Side-chain changes at the interface between a nanobody and a DinB family protein

The target was a DinB family protein from an unclassified Bacillus, possibly a single domain of it: MENVIDGINRWIGFIPEEFNQMTEKELNHRPLTHKWSKKEILGHLCDSAVNNMNRFIKIQYEEQPYVIQSYNQDQWVLIQKYQDRPLDEVINLFCTLNKQIINIIANTPNDKLSNLCDIGNNQQQSLE

The starting binder was a nanobody of 120 residues: QVQLQESGGGLVQAGGSLRLSCAASGSNVFLLDVGWYRQAPGKQRELVAHSVVDSPGKYADSVKGRFTISRDNAKNTVYLQMNSLKPEDTAVYYCNADVLPRGGTGTDYWGQGTQVTVSS

Predicted starting complex, target first:
Amino acid sequence: MENVIDGINRWIGFIPEEFNQMTEKELNHRPLTHKWSKKEILGHLCDSAVNNMNRFIKIQYEEQPYVIQSYNQDQWVLIQKYQDRPLDEVINLFCTLNKQIINIIANTPNDKLSNLCDIGNNQQQSLE
Amino acid sequence: QVQLQESGGGLVQAGGSLRLSCAASGSNVFLLDVGWYRQAPGKQRELVAHSVVDSPGKYADSVKGRFTISRDNAKNTVYLQMNSLKPEDTAVYYCNADVLPRGGTGTDYWGQGTQVTVSS
Repeated sequence: MENVIDGINRWIGFIPEEFNQMTEKELNHRPLTHKWSKKEILGHLCDSAVNNMNRFIKIQYEEQPYVIQSYNQDQWVLIQKYQDRPLDEVINLFCTLNKQIINIIANTPNDKLSNLCDIGNNQQQSLE
Repeated sequence: QVQLQESGGGLVQAGGSLRLSCAASGSNVFLLDVGWYRQAPGKQRELVAHSVVDSPGKYADSVKGRFTISRDNAKNTVYLQMNSLKPEDTAVYYCNADVLPRGGTGTDYWGQGTQVTVSS
């Protein structure tokens, strides 16, 4: 679990540094009609963090094996309208949600860490 | 500054499998939205599969259940596992990626393509 926490901390440092260097035009540009802009991708990472928090909490008290529930990522990004939000708000949301994930992991009892690790590995592979 | 290099194409019989690879060159590159596209002779380039960071892959209907997109972020490499290949999968396959840090005026990069030929 320390490697997962270290990975999340690297993202919390990396994302603000890279995104703050971009212009509004660069942040909002969609390279192809089916692709998200960079700001929308960052917003999606916030949506992913919300859903991961839910999964990491529920796996600790629900019956095993826990079935990971998917969500409609395209609808979440559409509804959240990240293109219209100031970048600093989306960055702050990303960082805060991921810091809370770290806290949840750190407070997870040892006998439940393997369940959390299985879910986290699926999501961490996508993040890294 | 970033270059994408596809590999793994070739000739295979129908029902066979191939694994395409796309390696991204450049220091401090992270792949955000990666995808595979294909273009058959006389047809327009079409999306095969793409994946955004931590999302499950999204697939064209024609390849769902047969193709799997994956990535290895440590190697900056994207894969397309193609199973149960059909002659209609014959095409040049292209890798596309949107990356961090930003590069140039364009927001994504294309590879030069790798030929996949499926014989009946």

Residues were numbered sequentially along each chain, not by an antibody scheme. All structures and outcomes were computed, and none was tested by experiment.

The site was largely helical. In the starting model, the binder's CDR2 lay against target His44, Leu45 and Ser48, while CDR1 and CDR3 reached the target's aromatic Trp11, Phe14 and Phe19. Binder aspartates faced target Lys35 and Lys38, and the framework covered a target loop bearing Leu32 and His34. The starting nanobody served as the reference until a design outranked it, and each design was built on the reference of the time.

The first design combined Val53Tyr and Ser55Asn in CDR2. The valine had rested on target Leu45 and Ser126, and the serine had hydrogen-bonded to target His44 and Gln73. The design ranked worse. It could not be placed reliably, so crowding by the tyrosine remained only a conjecture.

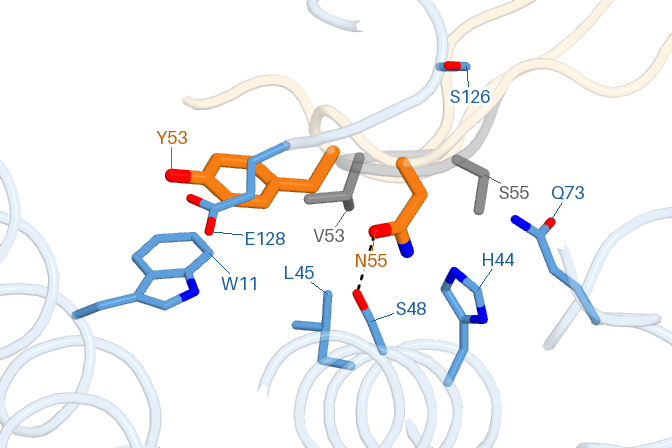
Val53Tyr and Ser55Asn near target His44, Leu45 and Gln73, with old side chains gray, new ones orange and target residues blue. Throughout, dashed lines are the polar contacts of just the one model drawn; the text counts only contacts that most of the models share.

Val53His replaced the same valine, together with Asp33Gln at a CDR1 residue that had lain against target Lys35. The modelled interaction got weaker, and no dependable pose emerged to show which change was responsible.

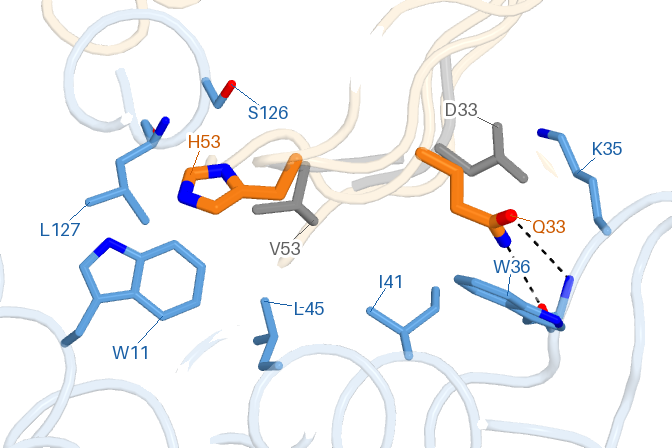
Val53His and Asp33Gln with target Lys35, Leu45 and Ser126.

Asp33Glu lengthened the acid beside target Lys35, and Thr107Tyr enlarged a CDR3 residue that had no consistent contact. This pair was predicted to bind worse. Although the charge was preserved, the binding geometry was uncertain and offered no explanation.

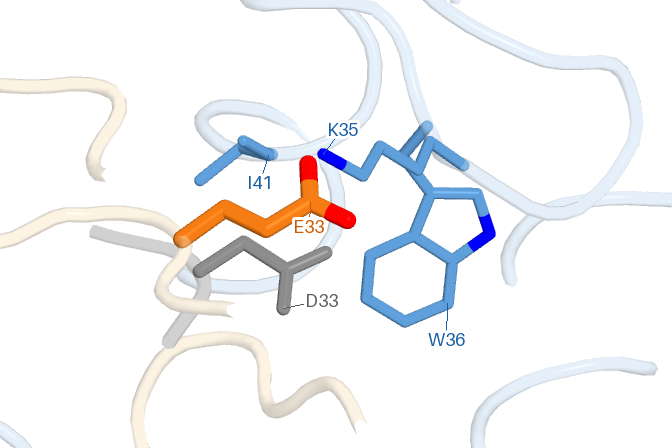
Asp33Glu beside target Lys35, Trp36 and Ile41.

Lys58Gly in CDR2 was paired with Pro101Phe in CDR3. The lysine had formed a salt bridge with target Asp74, while the proline had grazed target Glu18. The design ranked worse and gave no trustworthy pose. Glycine cannot form that bridge, a plausible cost, though the phenylalanine may also have contributed.

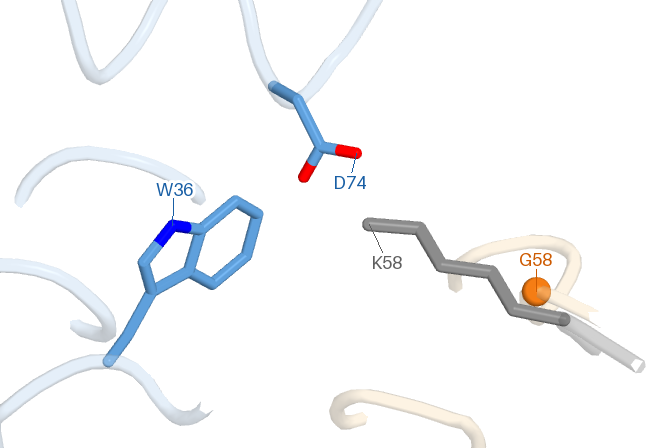
Lys58Gly with target Trp36 and Asp74.

Pro101Glu alone altered the proline at the edge of target Glu18. It was predicted to bind better and became the reference. The glutamate also merely brushed Glu18, and binder Arg102 lost its salt bridge to target Glu26, so the contacts did not explain the gain.

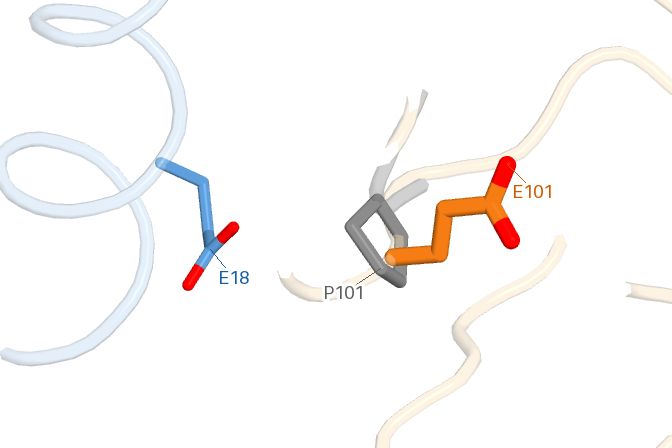
Pro101Glu next to target Glu18.

Asn96Met replaced a CDR3 amide that had hydrogen-bonded to target Lys35. The modelled interaction weakened. Methionine simply packed against the lysine, and although binder Asp33 gained a salt bridge to it, binder Asp54 lost its hydrogen bond to target His44. The new contacts may not have repaid the lost bonds.

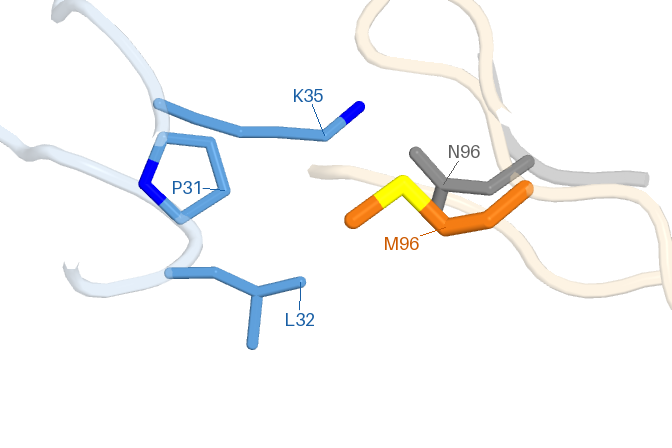
Asn96Met with target Pro31, Leu32 and Lys35.

Leu32Phe and Asp33Arg changed neighbours in CDR1, where the leucine had touched target Lys38 and Ile41 and the aspartate target Lys35. The design ranked far worse and could not be positioned with confidence. A positive charge near two target lysines may have been repelled, but its effect was inseparable from that of the larger ring.

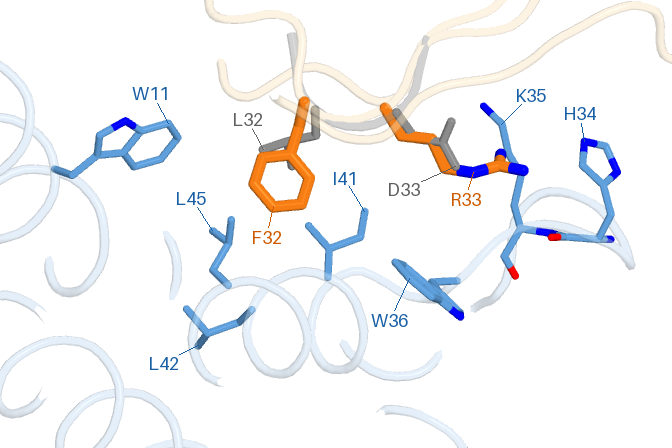
Leu32Phe and Asp33Arg, laid onto the earlier design's pose, near target Lys35, Trp36 and Ile41.

Asp54Leu and Asp108Asn neutralised two acids. The first had hydrogen-bonded to target His44 and Ser48, and the second had touched target Pro31. The modelled interaction got stronger, and both changes were carried forward. Binder Leu54 packed against target Leu45, Ser48 and Ser126, while Asn108 kept the proline contact. The backbone of binder Val53 now bonded to target His44, suggesting that the histidine could keep a partner while leucine covered the nonpolar surface beside it.

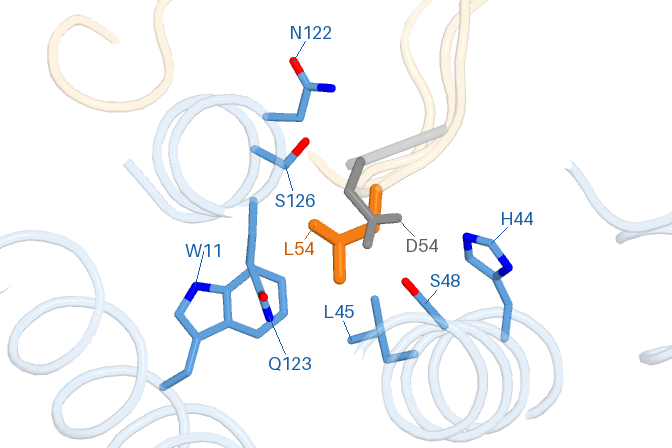
Asp54Leu among target His44, Leu45, Ser48 and Ser126.

The next design joined Phe30Leu in CDR1 to Gly103Pro, Thr105Gly and Thr107Gly in CDR3. The phenylalanine had lain on target Trp11 and Phe14, the glycine had no lasting contact, and the threonines had skimmed target Glu18 and Lys38, respectively. It ranked better and became the reference. Binder Leu30 met target Phe14 and Ile15, Pro103 found no steady partner, and the new glycines made backbone hydrogen bonds to target Glu18 and Lys38. Glycine may have let the loop approach more closely, although no single change could be credited.

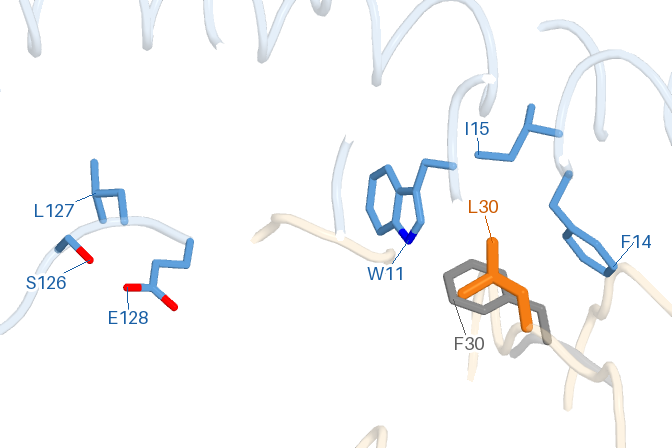
Phe30Leu with target Trp11, Phe14 and Ile15.

Leu54Asp returned the original acid to a position that by then contacted target Trp11, Leu45 and Ser48. The design was predicted to bind far worse. Aspartate recovered its hydrogen bonds to target His44 and Ser48, but the leucine's packing disappeared, as did the backbone bond from binder Val53. This isolated change suggested that nonpolar cover was worth more here than polar bonds, probably because an acid is costly to strip of water.

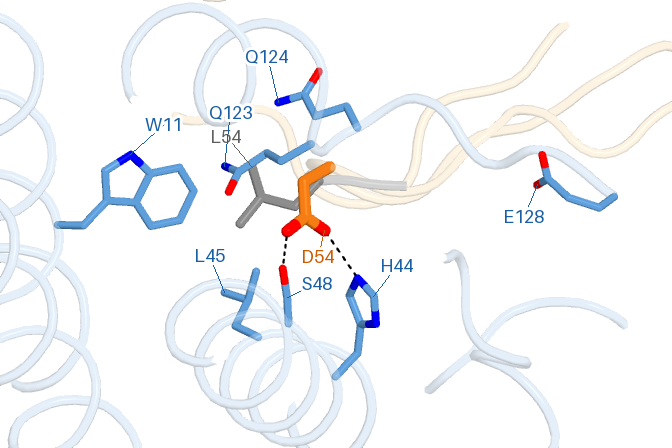
Leu54Asp with target Trp11, His44, Leu45 and Ser48.

Val53Thr came with Leu100Phe in CDR3. The valine had packed against target Trp11, and the leucine against target Phe14, Ile15, Glu18 and Phe19. The modelled interaction became much weaker. Threonine added hydrogen bonds to the target backbone at Ser126 and Leu127, and phenylalanine kept the leucine's partners while reaching target Lys38. However, binder positions 53 and 54 both left target Trp11. That loss, or a poor fit of the ring, may have outweighed the additions.

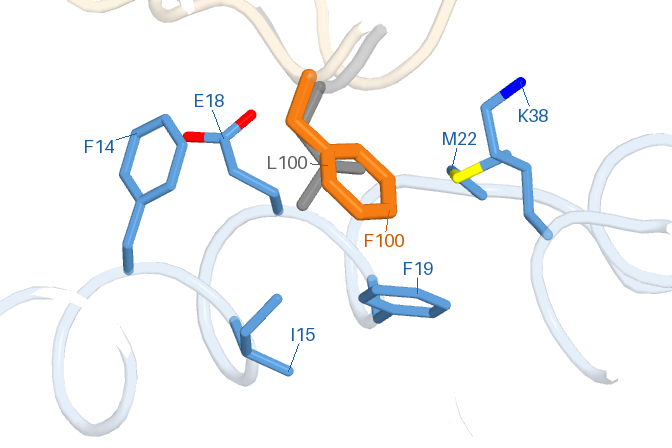
Leu100Phe with target Phe14, Ile15, Phe19 and Lys38.

Leu32Glu put an acid where the binder's leucine had rested on target Lys38 and Ile41. It ranked far worse. The glutamate formed a salt bridge with that lysine and still touched the isoleucine, but binder Leu30 moved from target Phe14 and Ile15 to Trp11, and binder Val52 lost target Ile41. The ion pair apparently could not offset the disturbed nonpolar packing.

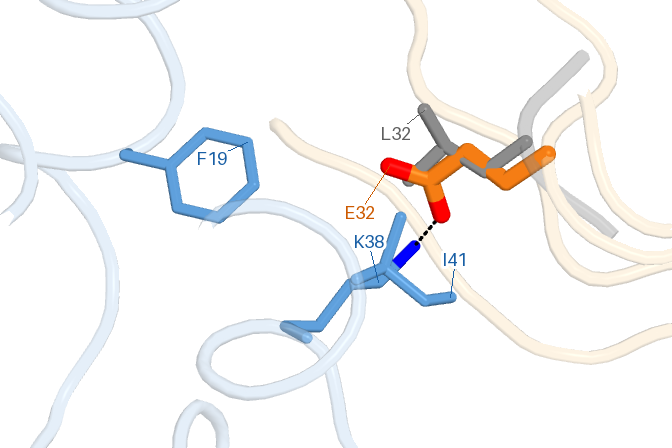
Leu32Glu near target Phe19, Lys38 and Ile41.

Asp33Ala shortened the residue against target Lys35, while Leu100Ile moved the branch point of the side chain on target Phe14, Ile15, Glu18 and Phe19. Predicted binding was far worse. The binder shifted, leaving alanine scarcely touching target Ile41 and isoleucine on only target Glu18 and Phe19. Either change could have loosened an anchor of the earlier pose.

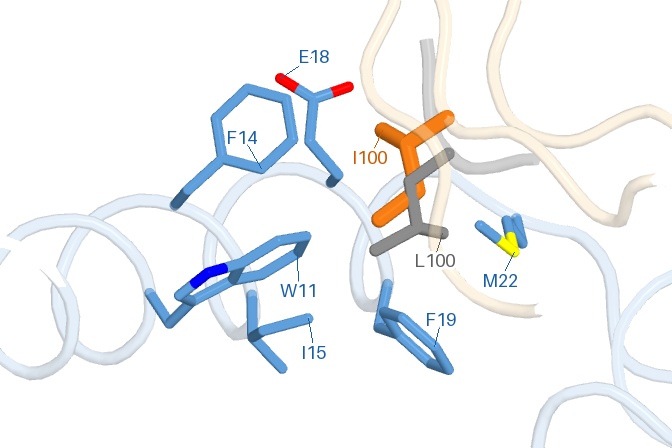
Leu100Ile with target Phe14, Ile15, Glu18 and Phe19.

Val53Ile and Asn96Tyr enlarged the valine on target Trp11 and the asparagine bonded to target Lys35. The design was predicted to bind better and became the reference. Isoleucine retained the tryptophan contact and the backbone bond to target His44. Tyrosine lay against target Lys35, which gained a salt bridge from binder Asp33 and a hydrogen bond from binder His50. Since methionine had also packed on this lysine, the benefit may have come from the ring, the histidine bond or the larger isoleucine.

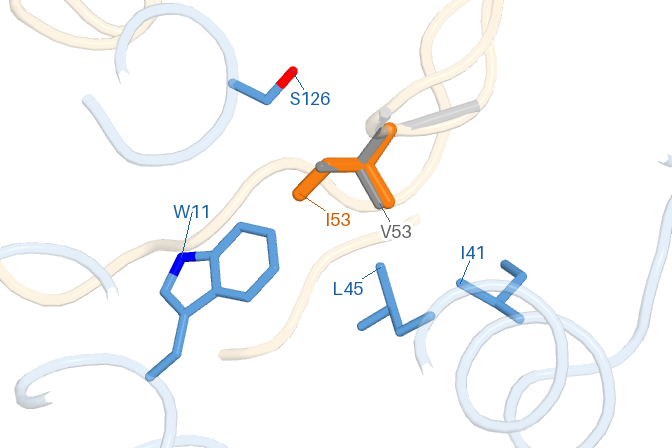
Val53Ile with target Trp11, Ile41, Leu45 and Ser126.

Leu54Tyr introduced a ring where leucine had met target Trp11, Leu45, Ser48 and Ser126. The modelled interaction got weaker. Tyrosine kept most of these partners, exchanging target Ser126 for Leu127, while binder Leu30 lost target Phe14 and binder Asn73 lost its bond to the backbone of target Ser126. The extra bulk may have displaced neighbouring contacts.

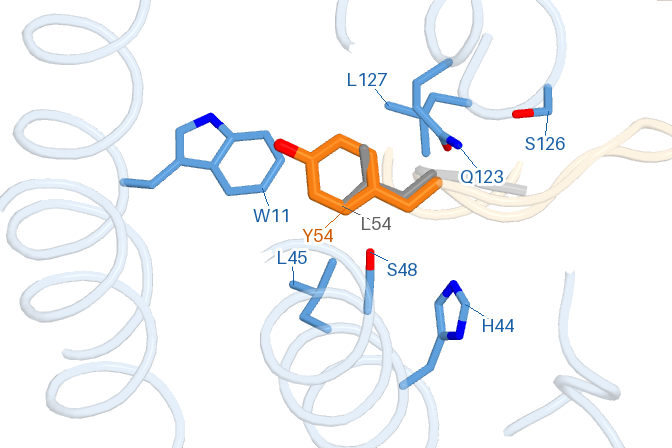
Leu54Tyr with target Trp11, Leu45, Ser48 and Leu127.

Leu54Val shortened the same leucine, and Asp98Asn neutralised the CDR3 acid that had paired with target Lys38. The design ranked far worse. Valine stayed on target Leu45 but no longer reached target Trp11, and asparagine offered the lysine a hydrogen bond in place of a salt bridge. Either loss could have mattered.

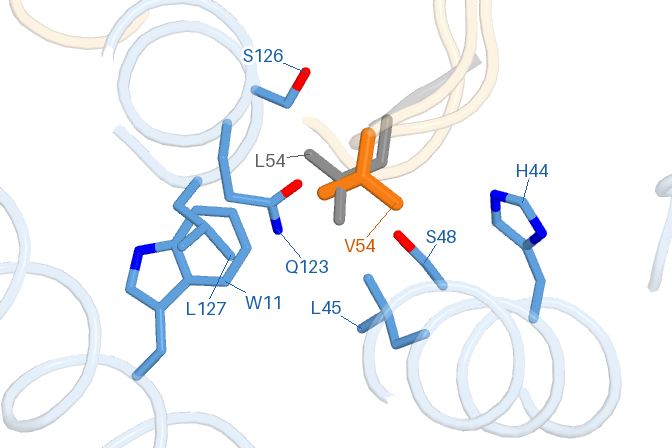
Leu54Val with target Trp11, His44, Leu45 and Ser48.

The best design overall was therefore the one that introduced Val53Ile and Asn96Tyr, on top of Phe30Leu, Asp54Leu, Pro101Glu, Gly103Pro, Thr105Gly, Thr107Gly and Asp108Asn. It ranked far better than the start, and its interface was predicted with confidence.

Its sequence was: QVQLQESGGGLVQAGGSLRLSCAASGSNVLLLDVGWYRQAPGKQRELVAHSVILSPGKYADSVKGRFTISRDNAKNTVYLQMNSLKPEDTAVYYCYADVLERPGGGGNYWGQGTQVTVSS

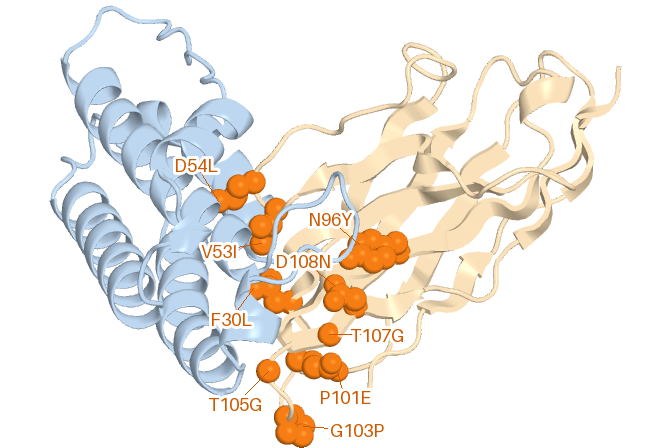
The final complex, with the target pale blue, the binder pale orange and side chains that differ from the start as orange spheres.

Against this target, the predictions favored medium-sized aliphatic side chains on the helical surface. The clearest cases were binder Leu54, on target Trp11 and Leu45, and binder Leu32, on target Lys38 and Ile41. Binder Leu30, Ile53 and Leu100 fitted the same pattern, though they were tested only in combinations. Around this core, the preferred models kept binder Asp33, Asp98 and Lys58 opposite target Lys35, Lys38 and Asp74, with binder Tyr96 against target Lys35 and glycines in CDR3. The predictions argued against acids at binder positions 32 and 54, tyrosine at 54 and methionine at 96, and less directly against polar or aromatic residues at 53 or replacing binder Asp33 or Leu100. They did not favor adding a hydrogen bond or salt bridge at the expense of the nonpolar core.